Side-chain replacements in a minibinder against a TerB family protein

The binding site on this target, a TerB family tellurite resistance protein from Flavobacteriales, posed a problem of mixed chemistry. Its largely helical surface placed acidic and basic side chains among nonpolar ones, so a binder had to cover hydrophobic patches while accommodating the charges beside them. All structures and binding effects described here came from computation, and none is an experimental finding.

Target sequence: MEEKELTIRDVIYRDMDAMIMAKLKNDGKISIDDLIDIASYLAAGLFRKRWQQKGELTDGEVNVVLGNIGDFCHEHFGENFTQNDYDKIVKISKLLLQKPTFDDDSQSFFEDILKK

Starting 75-residue minibinder: PLRITAEEILEILREEFGDSPGYARLVEIVREMRDGGESVLAIQRAVPRELVASPDFTAQDVFAFRDATDDAIFR

Computed backbone of the complex, before any changes:
């Protein structure tokens, strides 16, 4: 009857899988740079949704999201996904969140990933 | 609490894809999985797989489904 509560990890893993599949459908391949872009966009979007839901975004919540994204990337790409790659995700996601227009144009960001 | 029901997923499919020639197939998948007792997480993962596999949908449709389900979950 009642649906089981999803964890933030469930949401992240589901979303990462879906976005990677979309890239593969469109291009037939995915690079580490594509992964960084996808992960950064997902993280920024989740930060925005949490802010909208609660009116605040704590450092703990940020760390949980980024940690789970890092876990996903390590699990799926192994040694090809480096600490430098993760650091880029952290930086880019925070920069995206700071832009006034980010949250209103997620389709434009996705189109940039798919330009080929 | 982060929750979404199979019925909410079906409503999202109607709103996002109700005019698509692939809509009926998406609905069939969700209803069969719900009736078969599959978790809502498994259902959510199956929809992008069909969106990717079907020539009736695009990569952008995968993002649309993701955005709509995340909006419902974070309500």
């Amino acid at each position: 009857m009642e649906e089981k509560e999803l964890t933030i990890r469930d949401v992240i893993y589901r979303d990462m899988d879906a976005m990677i599949m979309a890239k593969l459908k469109n291009d037939g391949k995915i690079s580490i740079d594509d992964l960084i872009d996808i992960a950064s966009y997902l993280a920024a979007g989740l930060f925005r949704k949490r802010w909208q839901q609660k009116g605040e975004l704590t450092d703990g919540e940020v760390n949980v999201v980024l940690g789970n994204i890092g876990d996903f990337c390590h699990e799926h790409f192994g040694e090809n996904f480096t600490q430098n790659d993760y650091d880029k995700i952290v930086k880019i996601s925070k920069l995206l969140l700071q832009k006034p227009t980010f949250d209103d144009d997620s389709q434009s960001f996705f189109e940039d990933i798919l330009k080929k | 609490p982060l929750r979404i029901t199979a019925e909410e997923i079906l409503e999202i499919l109607r709103e996002e894809f109700g005019d698509s020639p692939g809509y009926a197939r998406l609905v069939e998948i969700v209803r069969e999985m719900r009736d078969g007792g599959e978790s809502v997480l498994a259902i959510q993962r199956a929809v992008p797989r069909e969106l990717v596999a079907s020539p009736d949908f695009t990569a952008q449709d995968v993002f649309a489904f993701r955005d709509a389900t995340d909006d419902a979950i974070f309500r």

Each variant was built from and compared with the parent sequence, meaning the best design at that point. All replacements were made in the binder.

A first pass, Pro48 to Asp, seemed to hurt predicted binding severely. Pro48, in helix 3, had rested against target Ala18, and the variant could not be placed on the target with confidence. No contacts were therefore available to explain why a charge fared so poorly in this sequence, and the starting design remained the parent.

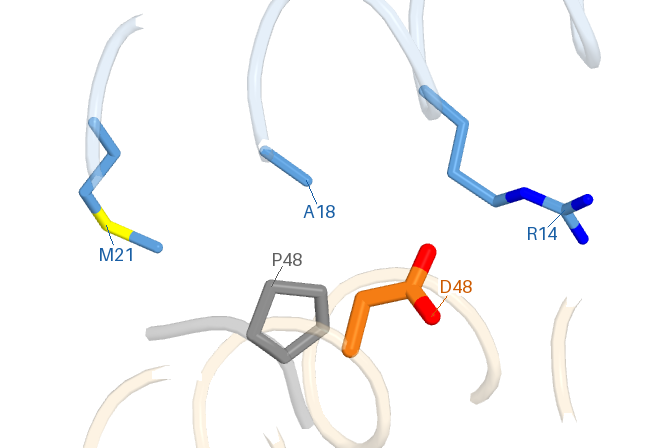
Pro48 to Asp, with the old side chain in gray, the new one in orange, and target Arg14, Ala18 and Met21 in blue. Only one of the repeated predictions is pictured each time, with dashes for its possible hydrogen bonds; the text goes by what most predictions agree on, which may be fewer bonds.

The binder was next modified through Arg3 to Gln, Val52 to Leu and Gln60 to Glu, and its computed affinity fell sharply. Loop residue 3 left target Glu5, residue 52 in helix 3 shifted its packing from target Met21 and Lys25 to Ala22, and residue 60 in helix 4 lost target Phe110. The backbone hydrogen bonds from binder Leu51, Ser54 and Phe57 to target Lys25 also disappeared. That loss may have mattered, but it could not be assigned to one replacement.

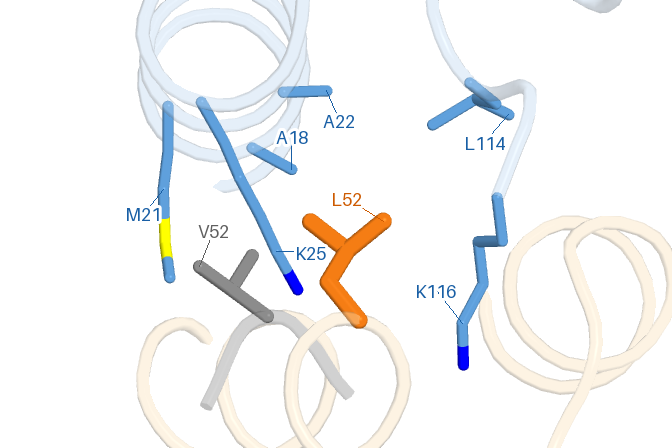
Val52 to Leu, with target residues including Met21, Ala22, Lys25 and Lys116.

Together, Gln60 to Phe, Asp70 to Trp and Phe74 to Ser were expected to weaken the complex greatly. In the parent's helix 4, Gln60 had touched target Phe110, Asp70 had formed a salt bridge with target Arg14, and Phe74 had lain against target Ile8, Leu46 and Lys49. No reliable binding geometry emerged. Exchanging that ring for a small polar group was one plausible cause.

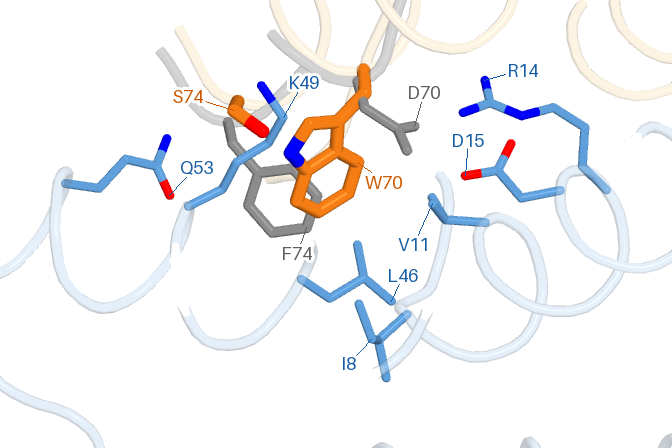
Asp70 to Trp and Phe74 to Ser, with target residues including Ile8, Arg14, Asp15, Leu46 and Lys49.

The variant carrying Ala53 to Val, Val62 to Thr and Phe74 to Thr behaved in the model as a badly compromised binder. Ala53 in helix 3 had only grazed target Lys25, whereas Val62 in helix 4 had sat against target Ala18 and Ala22. Both threonines brought hydroxyl groups to largely nonpolar contacts, a possible liability, although the modelled complex was too uncertain to confirm this.

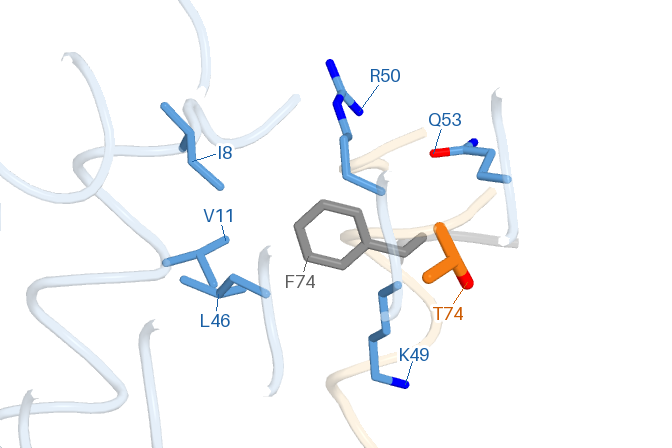
Phe74 to Thr, with target Ile8, Val11, Leu46, Lys49, Arg50 and Gln53.

With Phe57 to Leu, the binder ranked far below the parent sequence in predicted binding. This loop residue had hydrogen-bonded to target Lys25 through its backbone, and the variant had no dependable placement. Leucine offers the same backbone groups, so the contact did not explain the loss. The ring may instead have supported the binder's own loop.

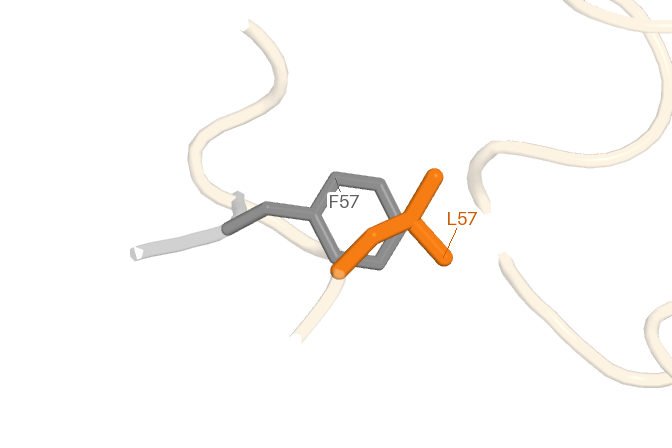
Phe57 to Leu, with no target residue near enough to be drawn.

Where Arg66 to Met, Asp67 to Glu and Asp70 to Asn were made in helix 4, predicted affinity climbed. Met66 gave up the arginine's salt bridge to target Asp15 but still lay against target Asp15 and Met19, and also reached Phe110. The longer Glu67 formed a salt bridge with target Lys49, which the aspartate had only brushed. Asp70 had paired with target Arg14 at the price of sitting near the negative Asp15, whereas neutral Asn70 hydrogen-bonded to both. Relief of repulsion, the new ion pair and added packing could each have contributed. This variant became the parent sequence.

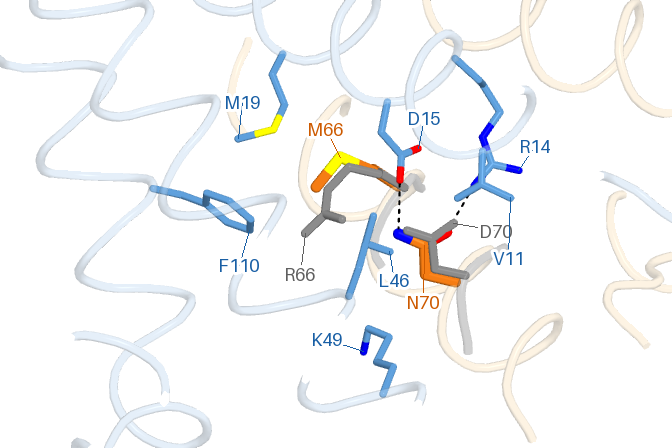
Asp70 to Asn and Arg66 to Met, with target residues including Arg14, Asp15, Met19, Lys49 and Phe110.

A pass with Pro1 to Tyr, Gln60 to Asp and Glu67 to Val seemed to hurt modelled binding. The terminal residue kept its contact with target Glu5, but position 60 traded contact with target Leu114 for a like-charge approach to Glu111. Val67 touched target Ser106, Gln107 and Phe110 but could not pair with Lys49, and binder Arg3 lost a salt bridge to target Glu5. Poorer charge matching was a likely explanation.

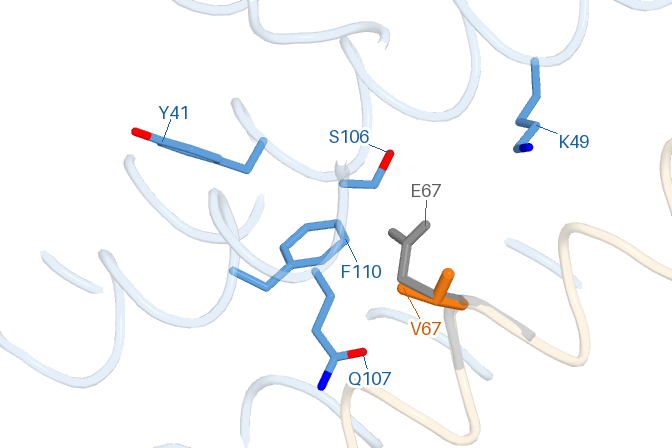
Glu67 to Val, with target Tyr41, Lys49, Ser106, Gln107 and Phe110.

When the binder was modified through Asn70 to Phe, its predicted affinity fell. The ring reached target Val11, Gly45, Leu46, Lys49 and Phe110, but the hydrogen bonds to target Arg14 and Asp15 were gone. Broader nonpolar contact apparently did not compensate for depriving these charged groups of a polar partner.

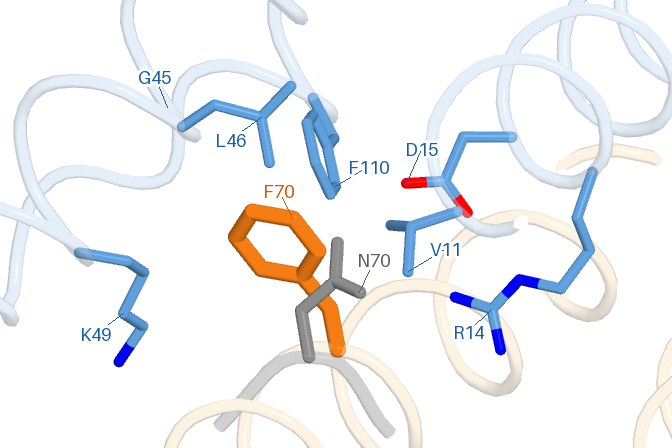
Asn70 to Phe, with target residues including Val11, Arg14, Asp15, Leu46 and Phe110.

Ile73 to Glu was expected to leave the strength of the complex about unchanged. This helix 4 position kept its contact with target Leu6 and gained a salt bridge to target Arg14, while binder Asn70 lost its hydrogen bond to that arginine. Gain and loss may have cancelled, and the replacement was not kept.

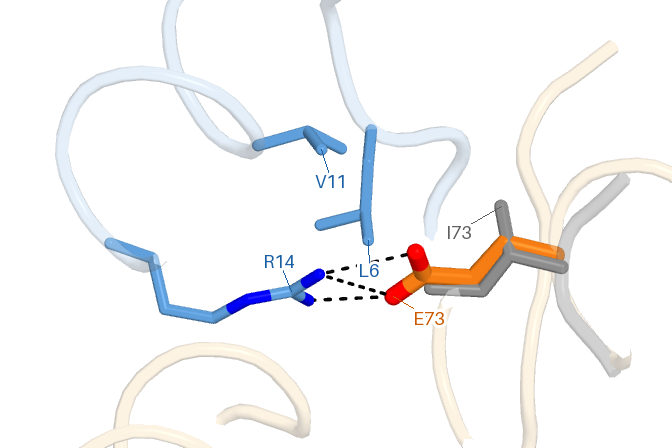
Ile73 to Glu, with target Leu6, Val11 and Arg14.

Variant Leu51 to Asp behaved as a severely compromised binder in the prediction. Leu51 had made only marginal contact with target Lys25, too little to explain why the variant yielded no trustworthy complex. A charge here may have disturbed the packing of helix 3 within the binder.

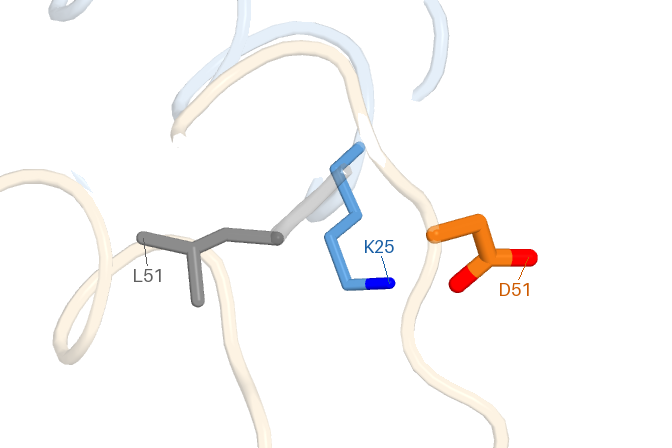
Leu51 to Asp, overlaid on the parent's pose, with target Lys25.

With Pro48 to Asp, now made alongside Met66, Glu67 and Asn70, the binder ranked above the parent sequence in predicted binding. Asp48 exchanged the proline's contact with target Ala18 for a salt bridge to target Arg14, and binder Phe65 and Thr69 also engaged that arginine. The same replacement had been very damaging in the starting design, where binder Asp70 already paired with Arg14. The helix 4 changes may have freed the arginine for a new acidic partner. Asp48 was carried forward.

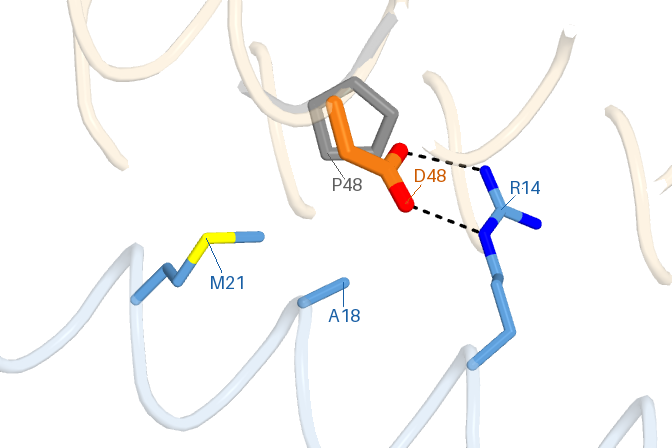
Pro48 to Asp, with target Arg14, Ala18 and Met21.

Where Gln44 to Leu was made in helix 3, computed affinity was roughly preserved. Leucine still lay against target Arg14 but could not reproduce the glutamine's hydrogen bond to it. That bond appeared dispensable, perhaps because the arginine had other polar partners. The parent sequence kept Gln44.

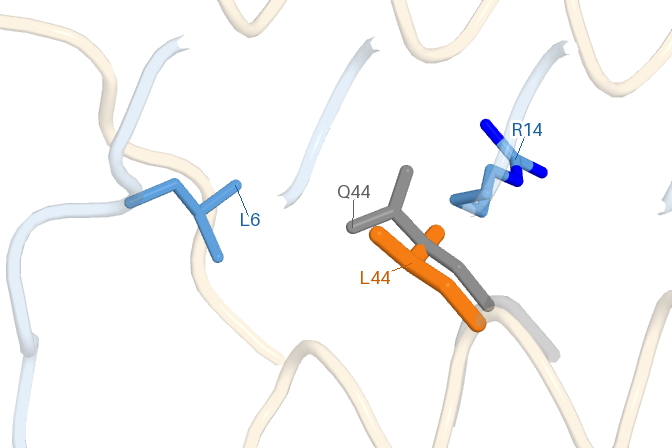
Gln44 to Leu, with target Leu6 and Arg14.

A pass with Ser54 to Asn seemed to help predicted binding. Both loop residues made a backbone hydrogen bond to target Lys25, so the local contact did not explain the gain. Elsewhere, binder Arg49 met target Met21, binder Val62 met target Met19, and binder Gln60 left target Phe110 and hydrogen-bonded to the backbone of Glu111. The loop may have seated its flanking helices differently. Asn54 joined the parent sequence.

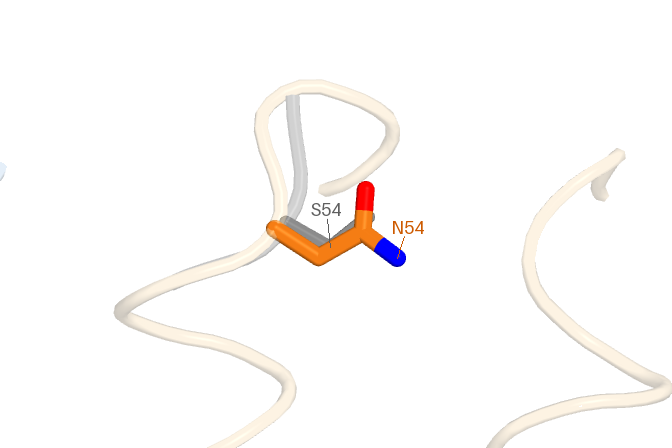
Ser54 to Asn, with no target residue near enough to be drawn.

Once the binder was modified through Phe74 to Met, its predicted affinity fell steeply. Methionine still touched target Ile8, Leu46 and Lys49, lost Val11, and gained both packing and a backbone hydrogen bond with Arg50. So large a penalty despite similar neighbours suggested that the flat, rigid ring fitted this patch better than a flexible chain.

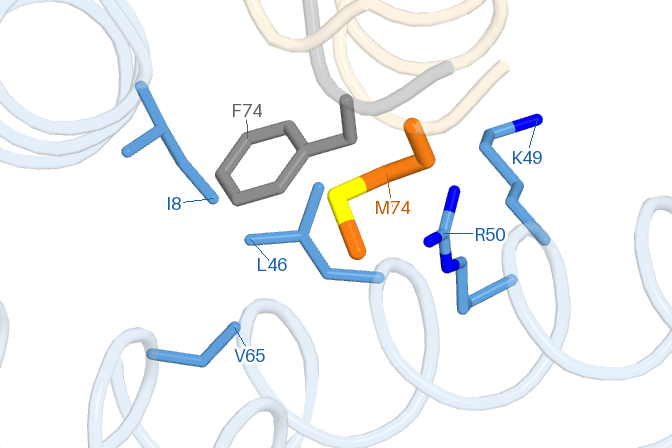
Phe74 to Met, with the parent overlaid on the variant's pose, beside target Ile8, Leu46, Lys49, Arg50 and Val65.

Ile4 to Ala, Pro55 to Phe and Thr58 to Ile were jointly expected to weaken the complex greatly. All were loop positions at the fringe of the interface, the first near target Glu3 and Leu6 and the others near target Lys25. Those faint contacts did not explain why the variant lacked a well-defined bound position, although altered loop conformation was a possibility.

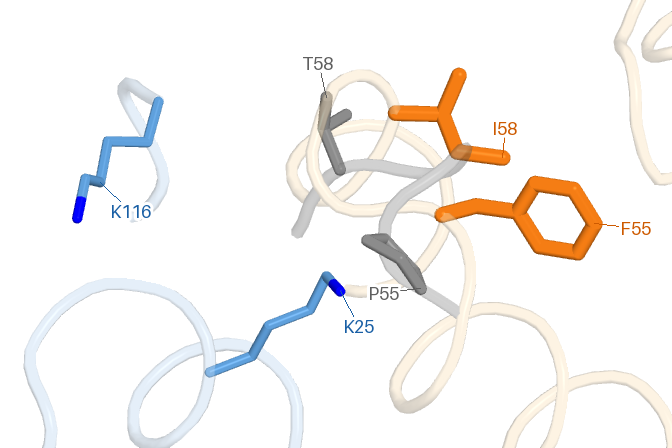
Pro55 to Phe and Thr58 to Ile, overlaid on the parent's pose, with target Lys25 and Lys116.

The variant combining Arg49 to Lys, Phe57 to Trp and Phe74 to Trp behaved in the model as a far poorer binder. Position 49 in helix 3 retained target Met21, but the backbone at position 57 switched from target Lys25 to Lys116. Trp74 kept target Ile8 and Leu46 while exchanging Val11 and Lys49 for Arg50 and Val65. The binder shifted on the target, and its Leu2 no longer rested against target Leu6 and Ile8. Either bulkier ring might have caused the displacement.

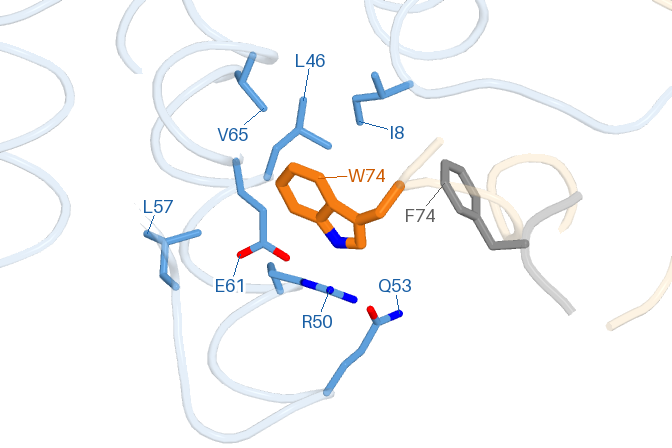
Phe74 to Trp, with the parent overlaid on the variant's pose, beside target residues including Ile8, Leu46, Arg50 and Val65.

With Phe63 to Met, Asn70 to Asp and Phe74 to Val, all in helix 4, predicted binding ranked below that of the parent sequence. Met63 kept target Met19 and Phe110 and added Leu114. Asp70 replaced a hydrogen bond to target Asp15 with a like-charge approach, and Val74 reached only target Lys49. Repulsion and lost nonpolar contact were both plausible causes.

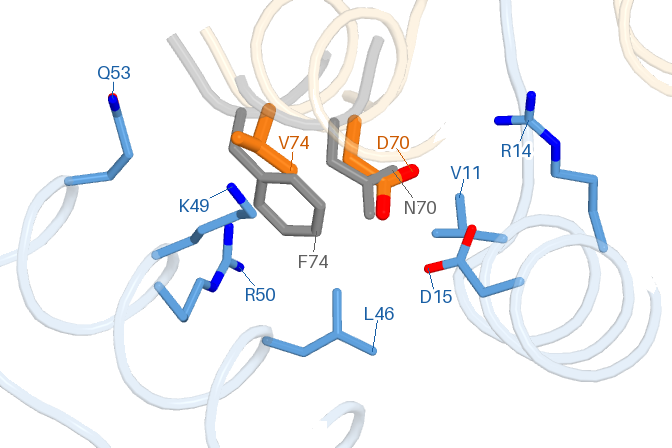
Phe74 to Val and Asn70 to Asp, with target residues including Val11, Arg14, Asp15, Leu46 and Lys49.

Where Glu67 to Arg was made, modelled affinity dropped. The charge reversal removed the salt bridge to target Lys49 and left a hydrogen bond to target Ser106. The contacts gained alongside binder Asn54 also disappeared. This single replacement supported the inference that an acid suited position 67, and the parent was retained.

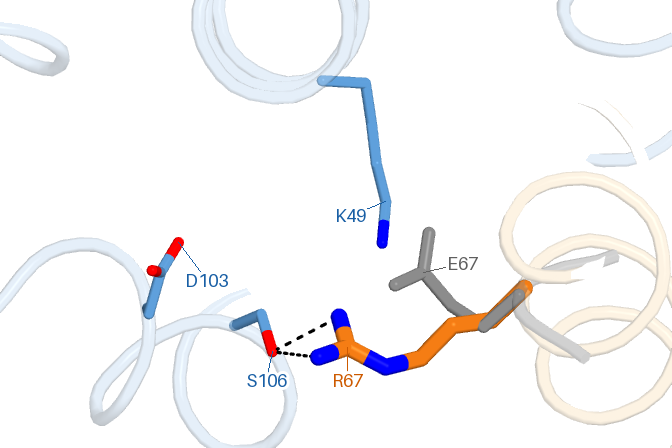
Glu67 to Arg, with target Lys49, Asp103 and Ser106.

The best design overall carried Pro48 to Asp, Ser54 to Asn, Arg66 to Met, Asp67 to Glu and Asp70 to Asn. It ranked far above the starting design in predicted binding, and its interface was modelled with confidence.

Final sequence: PLRITAEEILEILREEFGDSPGYARLVEIVREMRDGGESVLAIQRAVDRELVANPDFTAQDVFAFMEATNDAIFR

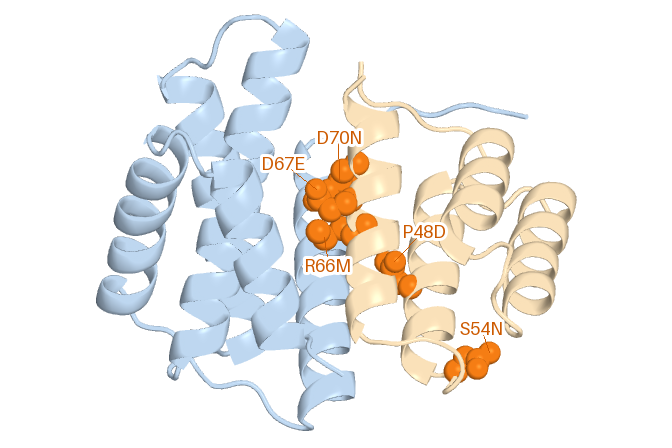
The final complex, with the target in pale blue, the binder in pale orange, and side chains that differ from the start as orange spheres.

The predictions favored a binder whose helix 4 supplied well-fitted nonpolar side chains: Phe74 against target Ile8, Val11, Leu46 and Lys49, and Val62, Phe63 and Met66 around target Met19. They also favored polar groups matched to nearby charges, namely an acid at binder position 67 for target Lys49, a neutral amide at 70 beside target Asp15 and, with the revised helix 4 in place, an acid at 48 for target Arg14. Target Lys25 was held by the backbone of binder residues 52, 54 and 57, with Asn preferred to Ser at 54 and Phe to Leu at 57. Binder positions 44 and 73 tolerated the replacements tried.

The predictions disfavored every variant that replaced binder Phe74, although only methionine was tested alone. They also argued against phenylalanine at binder position 70, arginine at 67 and, less directly, acids facing target Asp15 or Glu111. Finally, they favored keeping binder Leu51 and Phe57, hydrophobic side chains that scarcely met the target but may have held the binding surface in shape.